The binder, an antibody Fv, covers a helical surface of YqaH, a small protein from Bacillota. That surface mixes charged, polar and nonpolar side chains.

Target sequence: MNTNHFLKADVPIAKRKIESAEELSIMLSEALRDGDYEEAISLAGSIKVLTEDISRLANKGRLYETALKMQQQGINLTVVSRCIG

Starting binder: VH: EVQLQESGPSLVKPSQTLSLTCSVTGDSDTREIWSWIRKFPGNKLEYMGYIDYDDDTTYHPSLKSRISITRDTSKNQYYLQLNSVTTEDTATYYCASYSGDVWGAGTTVTVSS VL: DIVLTQSPATLSVTPGDSVSLSCRASQSVEQFLHWYQQKSHESPRLLIKYATTLMSGIPSRFSGSGSGTDFTLSINSVETEDFGMYFCQQLLSDVITFGGGTKLEIK

The two are predicted to dock like this:
Amino acid sequence: MNTNHFLKADVPIAKRKIESAEELSIMLSEALRDGDYEEAISLAGSIKVLTEDISRLANKGRLYETALKMQQQGINLTVVSRCIG
Amino acid sequence: EVQLQESGPSLVKPSQTLSLTCSVTGDSDTREIWSWIRKFPGNKLEYMGYIDYDDDTTYHPSLKSRISITRDTSKNQYYLQLNSVTTEDTATYYCASYSGDVWGAGTTVTVSS
Amino acid sequence: DIVLTQSPATLSVTPGDSVSLSCRASQSVEQFLHWYQQKSHESPRLLIKYATTLMSGIPSRFSGSGSGTDFTLSINSVETEDFGMYFCQQLLSDVITFGGGTKLEIK
């Protein structure tokens, strides 16, 4: 599992959310196979919530990496730092 | 079948460190996330924290200054350390999978002088 | 922290009664709520994942419903083996929390 794009503090939280999304994906596949389409819709919604959370955590880490590169180049980071927080 | 068993002291004095071991037996996935949970007198549950397969941990914020969760993969063991205990740490301690599918039997720890 | 409030604190029933146990979250947990049973001198047992999904081996008289902030565990025709504590748990926020529990006891 690639976790290099998360902040170190977010890594364990991101991993548990990824694991839960993988579990829900298996459950979604089983619901579809069984013809339980209302359950499948509900499971897809839960996967979407987790995927959005994971994406936000990844974007937070990528923004921090970009800000660090800008600081090394002498660029003012005040605005960028607030976006990471 | 995965089985969890907690072990450690049943009595700890205030200000000491509580150390517990969770032993995992049976056919377990090496990518499991393992948790420590405690139940206080009065039936209140608290999720203390977890450790993943890369030794990355998350802790309840109220415990963060005095908790440590570690593991030894060669022994299939996971450890809880809770420093500077008080009588308010008296509880039954469980190890469990993050998913909640598997729980140990629990071990009761009394903090008393 | 997301607070889960379970009600009633104690529910006294006769075997054969049907009951509903409430779990209310202080803010939305979407569907990321699990239900556990804990009988005397036993460890917790997972009954329901993600608000509605009944775990393998759990009797069909148990069911879960709700989303967001308002959740219900229903037991249709309580059996003597069902007496004990019931807990809800949310797993959406960074800090995982449990409800205070409902004790199901014989009348």

None of these binders has been made or assayed, so every structure and outcome is a prediction. Numbering runs sequentially along each chain, not by an antibody scheme. Binder residues are marked heavy or light, and unmarked residues are the target's. Each design modifies the current lead, initially the starting binder.

## Design 1

Problem: Heavy Asp56 lies against Pro12 and forms a salt bridge with Lys15. Is heavy Asp56Thr likely to gain or lose affinity?

Solution: It is likely to lose a great deal. The complex cannot be modelled reliably, but neutral threonine presumably forfeits the attraction to Lys15.

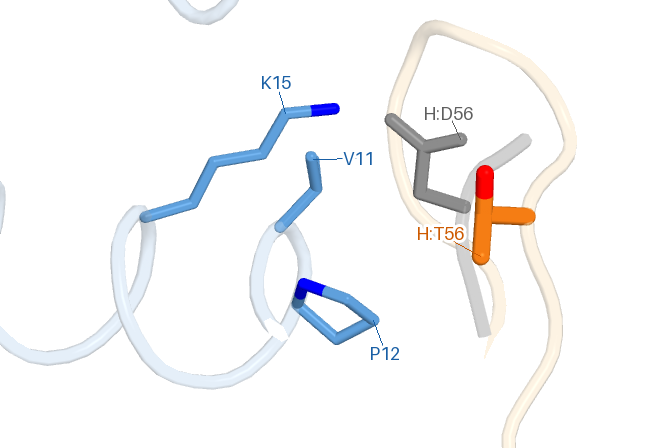
Heavy Asp56Thr near Val11, Pro12 and Lys15, with the old side chain gray, the new one orange and target residues blue. Dashes in these pictures mark polar contacts in a single prediction; only those that persist from model to model count as bonds in the text.

## Design 2

Problem: Heavy Ile33 rests against Arg16 and Glu19. Rate heavy Ile33His as positive, negative or null for affinity.

Solution: Negative, most likely. No dependable structure emerges. A polar ring may fit the aliphatic stems of these residues less well than isoleucine.

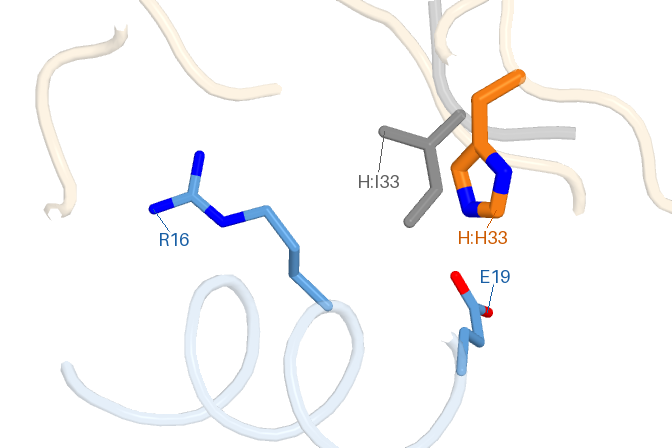
Heavy Ile33His beside Arg16 and Glu19.

## Design 3

Problem: Heavy Asp52 pairs with Lys15, light Tyr50 hydrogen-bonds to Glu23 and covers Leu24 and Met27, and light Ile96 touches Arg16. True or false: heavy Asp52Gln, light Tyr50Met and light Ile96Gln together weaken binding.

Solution: True; predicted binding is far weaker, and the placement is uncertain. A charge, an aromatic ring and a nonpolar side chain go at once, so blame cannot be assigned.

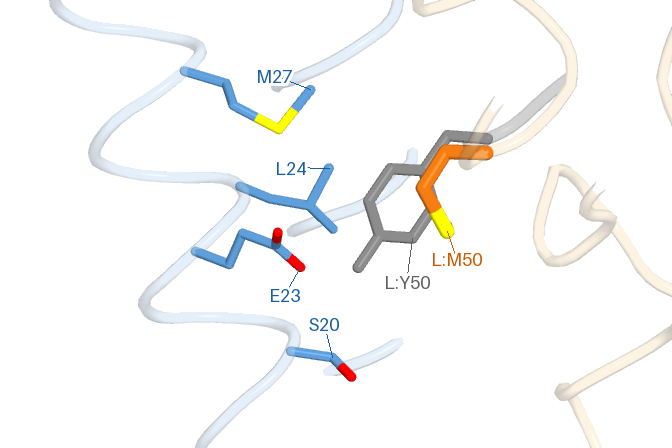
Light Tyr50Met, laid onto the earlier design's pose, near Ser20, Glu23, Leu24 and Met27.

## Design 4

Problem: Heavy Ile33Gln replaces the isoleucine next to Arg16 and Glu19. Assess its effect on affinity.

Solution: A loss is likely, again without a trustworthy structure. Histidine and glutamine both fall short, suggesting a preference for a branched, nonpolar side chain.

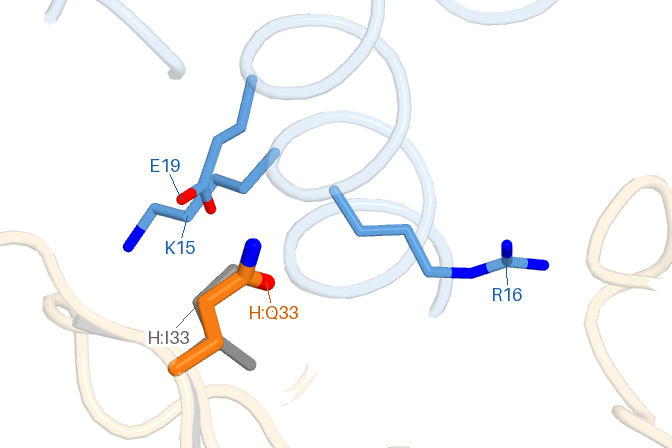
Heavy Ile33Gln, laid onto the earlier design's pose, near Lys15, Arg16 and Glu19.

## Design 5

Problem: Heavy Tyr53 grazes Met1 and Lys15, heavy Asp56 contacts Pro12 and Lys15, and light Tyr50 spans Glu23, Leu24 and Met27. Rate heavy Tyr53Val, heavy Asp56Gly and light Tyr50His together.

Solution: Strongly negative, most likely. The new contacts are uncertain. Removing heavy Asp56 could suffice, as design 1 suggests, but the other substitutions may contribute.

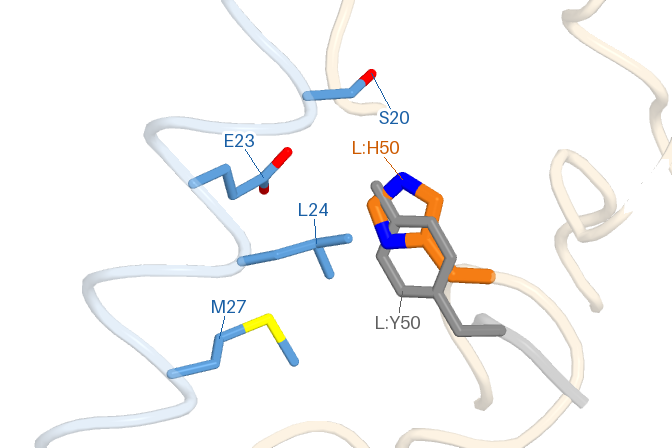
Light Tyr50His near Ser20, Glu23, Leu24 and Met27.

## Design 6

Problem: Heavy Tyr50 hydrogen-bonds to Arg16 and the Pro12 backbone, and heavy Tyr98 to Ser20. Both flank Arg16, as does light Ile96. True or false: heavy Tyr50Phe, heavy Tyr98Phe and light Ile96Leu together reduce affinity.

Solution: True; the predicted drop is large, with no reliable binding geometry. The missing hydroxyls or the altered shape around Arg16 could be responsible.

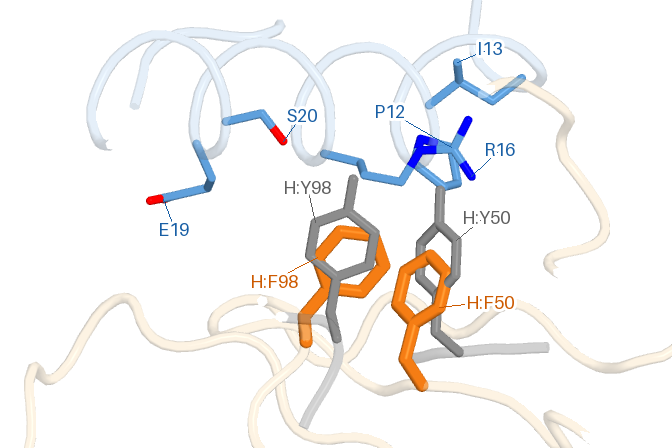
Heavy Tyr50Phe and heavy Tyr98Phe near Pro12, Ile13, Arg16, Glu19 and Ser20.

## Design 7

Problem: Heavy Asp56 pairs with Lys15, light Tyr50 meets Glu23, Leu24 and Met27, and the light Ser93 backbone hydrogen-bonds to Arg16. Do heavy Asp56Tyr, light Tyr50Asn and light Ser93Leu gain or lose affinity?

Solution: They probably lose heavily, and the arrangement is unresolved. No substitution is isolated, though every replacement of heavy Asp56 so far removes its charge and accompanies a steep decline.

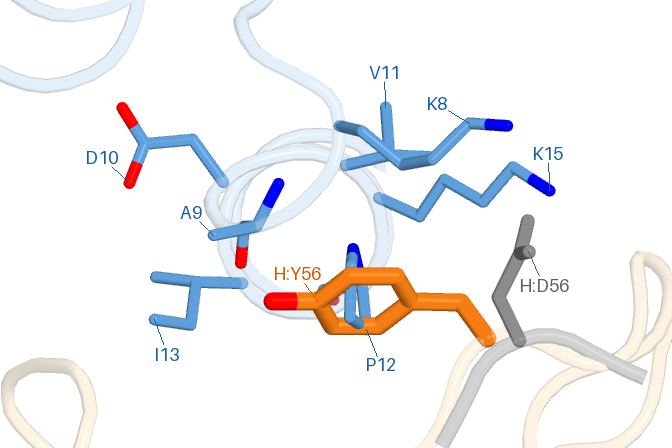
Heavy Asp56Tyr, laid onto the earlier design's pose, near Pro12, Lys15 and their neighbours.

## Design 8

Problem: Light Leu91 hydrogen-bonds to Arg16 through its backbone. Rate light Leu91Ile.

Solution: Strongly positive, most likely, and it becomes the current lead. The same bond persists, so the contacts do not explain the gain. Branching nearer the backbone may steady the loop.

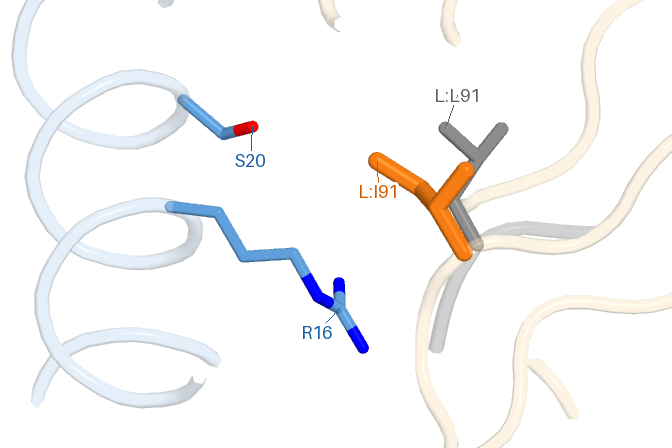
Light Leu91Ile near Arg16 and Ser20.

## Design 9

Problem: Heavy Thr57 brushes Pro12, heavy Tyr98 touches Arg16 and Glu19 and hydrogen-bonds to Ser20, and the light Leu92 backbone bonds to Lys17. True or false: heavy Thr57Val, heavy Tyr98Thr and light Leu92Val together bind less well than the current lead.

Solution: True, by prediction. Both valines keep the old contacts, but heavy Thr98 reaches only Arg16, making lost reach a plausible cause. Heavy-chain contacts with Pro12 also thin out.

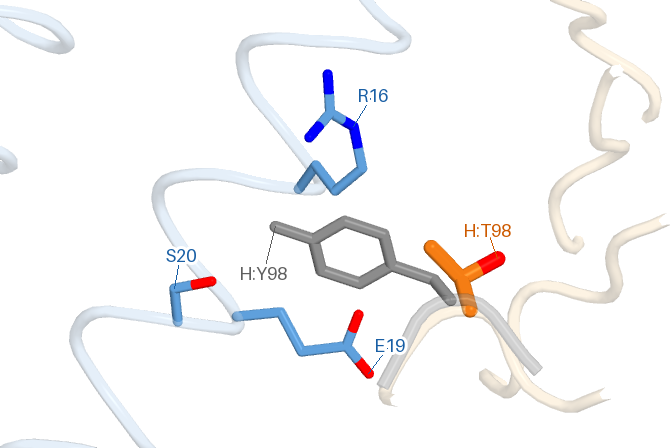
Heavy Tyr98Thr near Arg16, Glu19 and Ser20.

## Design 10

Problem: Light Thr53 leans on Met27. Assess whether light Thr53Ser gains or loses affinity.

Solution: A gain is likely, so it joins light Leu91Ile in the current lead. Serine trades the Met27 contact for a hydrogen bond to Glu39, perhaps because its hydroxyl turns more freely without the methyl group.

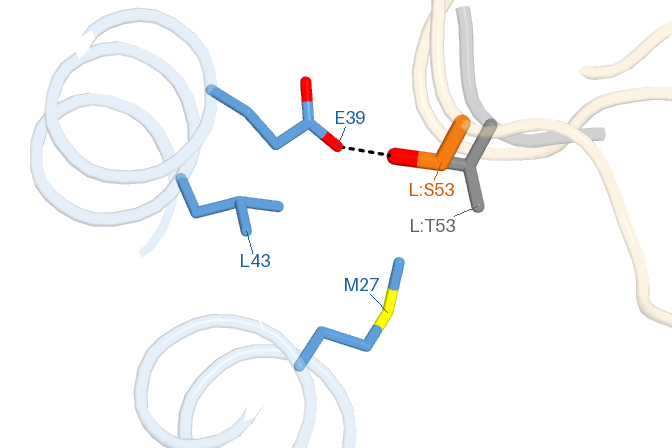
Light Thr53Ser near Met27, Glu39 and Leu43.

## Design 11

Problem: Light Gln31 hydrogen-bonds to Ser42. Rate light Gln31Arg.

Solution: Strongly negative, most likely. Arginine keeps that bond, touches Leu43 and forms a salt bridge with Glu39, while light Ser53 loses its bond to Glu39. Competition for that acid is possible, but the contacts hardly explain so large a loss.

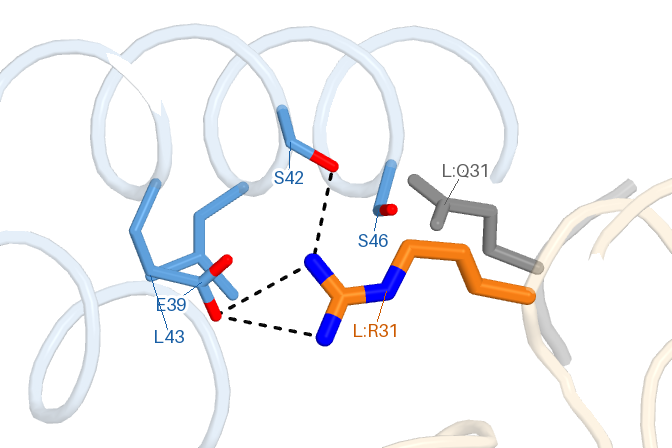
Light Gln31Arg near Glu39, Ser42, Leu43 and Ser46.

## Design 12

Problem: Heavy Thr58 sits against Pro12, light Gln31 bonds to Ser42, and the light Leu92 backbone bonds to Lys17. True or false: heavy Thr58Tyr, light Gln31Arg and light Leu92Phe together weaken binding.

Solution: True; weaker binding is expected. Light Arg31 reaches Glu39 and Ser46, and light Phe92 reaches Val49, but heavy Tyr58 only skims Pro12 and Arg16. Lost heavy-chain contacts with Lys15, Arg16 and Ser20 may outweigh the additions.

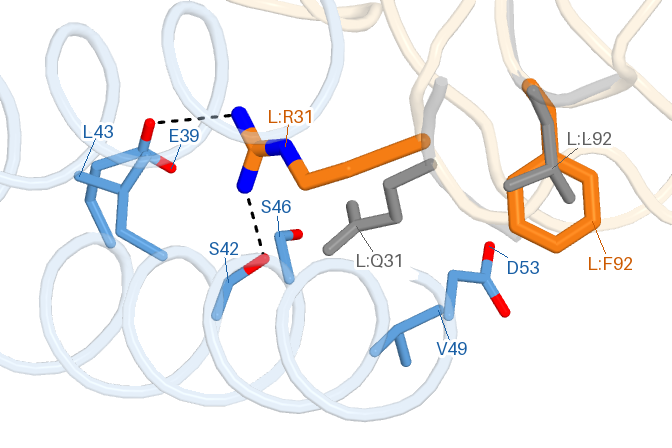
Light Gln31Arg and light Leu92Phe near Glu39, Ser42, Leu43, Ser46, Val49 and Asp53.

## Design 13

Problem: Light Leu92 meets Lys17 through its backbone. Does light Leu92Phe alone gain or lose affinity?

Solution: Likely neither, and the current lead stands. The backbone bond survives, and the ring adds no clear contact, which may explain the indifference.

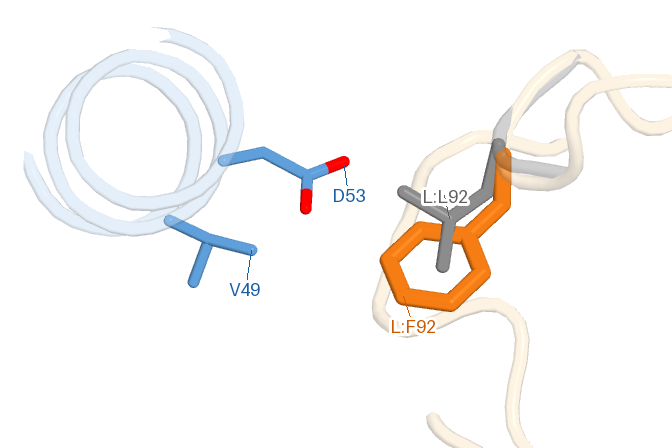
Light Leu92Phe near Val49 and Asp53.

## Design 14

Problem: Heavy Asp52 lies against Lys15 and pairs with its charge. Rate heavy Asp52Trp.

Solution: Strongly negative, most likely. Tryptophan touches Lys15 and Arg16, but the salt bridge disappears and heavy Tyr50 leaves Pro12. As with glutamine in design 3, the missing charge is a likely factor, and bulk may compound it.

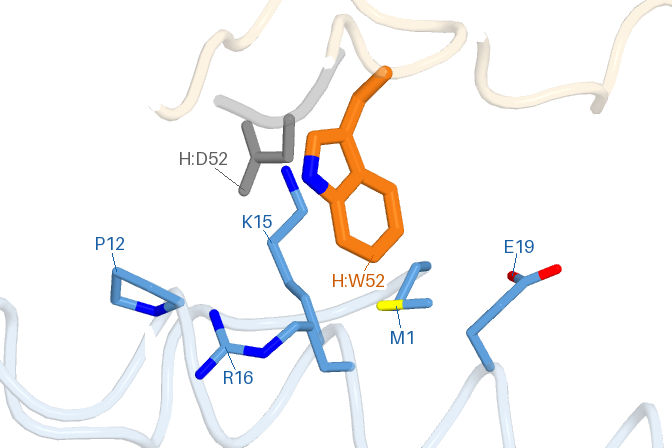
Heavy Asp52Trp near Met1, Pro12, Lys15, Arg16 and Glu19.

## Design 15

Problem: Light Gln31 bonds to Ser42, light Phe32 covers Ser46, Val49 and Leu50, and the light Leu92 backbone bonds to Lys17. True or false: light Gln31Arg, light Phe32Val and light Leu92Phe together weaken binding.

Solution: False; predicted binding improves, and this becomes the current lead. The binder shifts. Light Arg31 pairs with Glu39, bonds to Ser42 and Ser46, and lies along Leu24 and Leu43. Light Val32 touches Ser20 and Leu50, and light Phe92 covers Val49 and Leu50. Heavy Tyr50 releases Pro12, and heavy Ile33 releases Arg16. The smaller valine may make room for both larger residues, but it is never tried alone, so credit belongs to the combination.

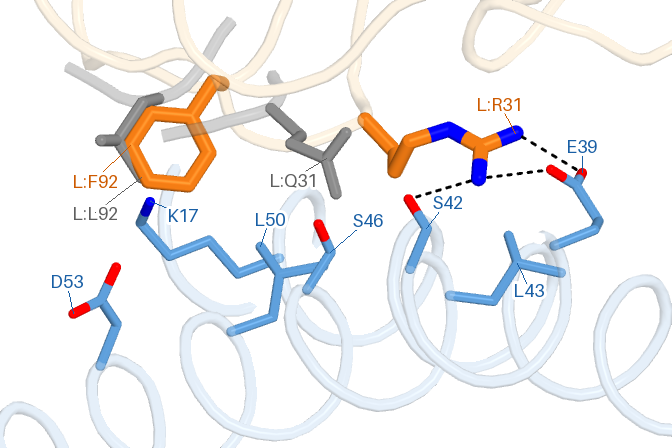
Light Gln31Arg and light Leu92Phe near Lys17, Glu39, Ser42, Leu43, Ser46, Leu50 and Asp53.

## What the target wants

Design 15 is the best overall, with a confidently modelled interface and predicted binding far stronger than at the start. It carries light Gln31Arg, Phe32Val, Thr53Ser, Leu91Ile and Leu92Phe.

Final binder: VH: EVQLQESGPSLVKPSQTLSLTCSVTGDSDTREIWSWIRKFPGNKLEYMGYIDYDDDTTYHPSLKSRISITRDTSKNQYYLQLNSVTTEDTATYYCASYSGDVWGAGTTVTVSS VL: DIVLTQSPATLSVTPGDSVSLSCRASQSVERVLHWYQQKSHESPRLLIKYATSLMSGIPSRFSGSGSGTDFTLSINSVETEDFGMYFCQQIFSDVITFGGGTKLEIK

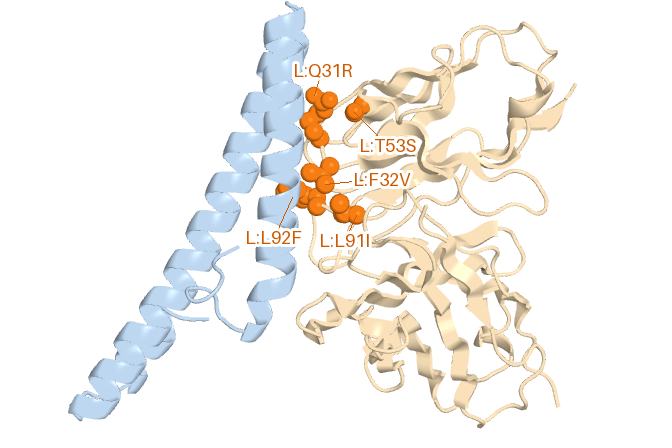
The final complex, with the target pale blue, the binder pale orange and substituted side chains as orange spheres.

The predictions favor acids around Lys15, supplied by heavy Asp52, Asp54 and Asp56. Arg16 is held by heavy Tyr50, heavy Tyr98, light Ile96 and the backbone of the light chain's third binding loop, where isoleucine is preferred over leucine at light position 91.

On the light-chain side, the best model sets light Lys49 against Glu23 and the ring of light Tyr50 over Leu24 and Met27. Serine is favored at light position 53, although it finally returns to Met27 while light Thr52 bonds to Glu39. Light Arg31 at Glu39 and light Phe92 over Val49 and Leu50 are favored only as a set with light Val32.

The predictions discourage neutralizing heavy Asp52 or Asp56, making heavy Ile33 polar, and introducing light Arg31 alone. They also caution against replacing the interface tyrosines, though that evidence comes only from combined substitutions.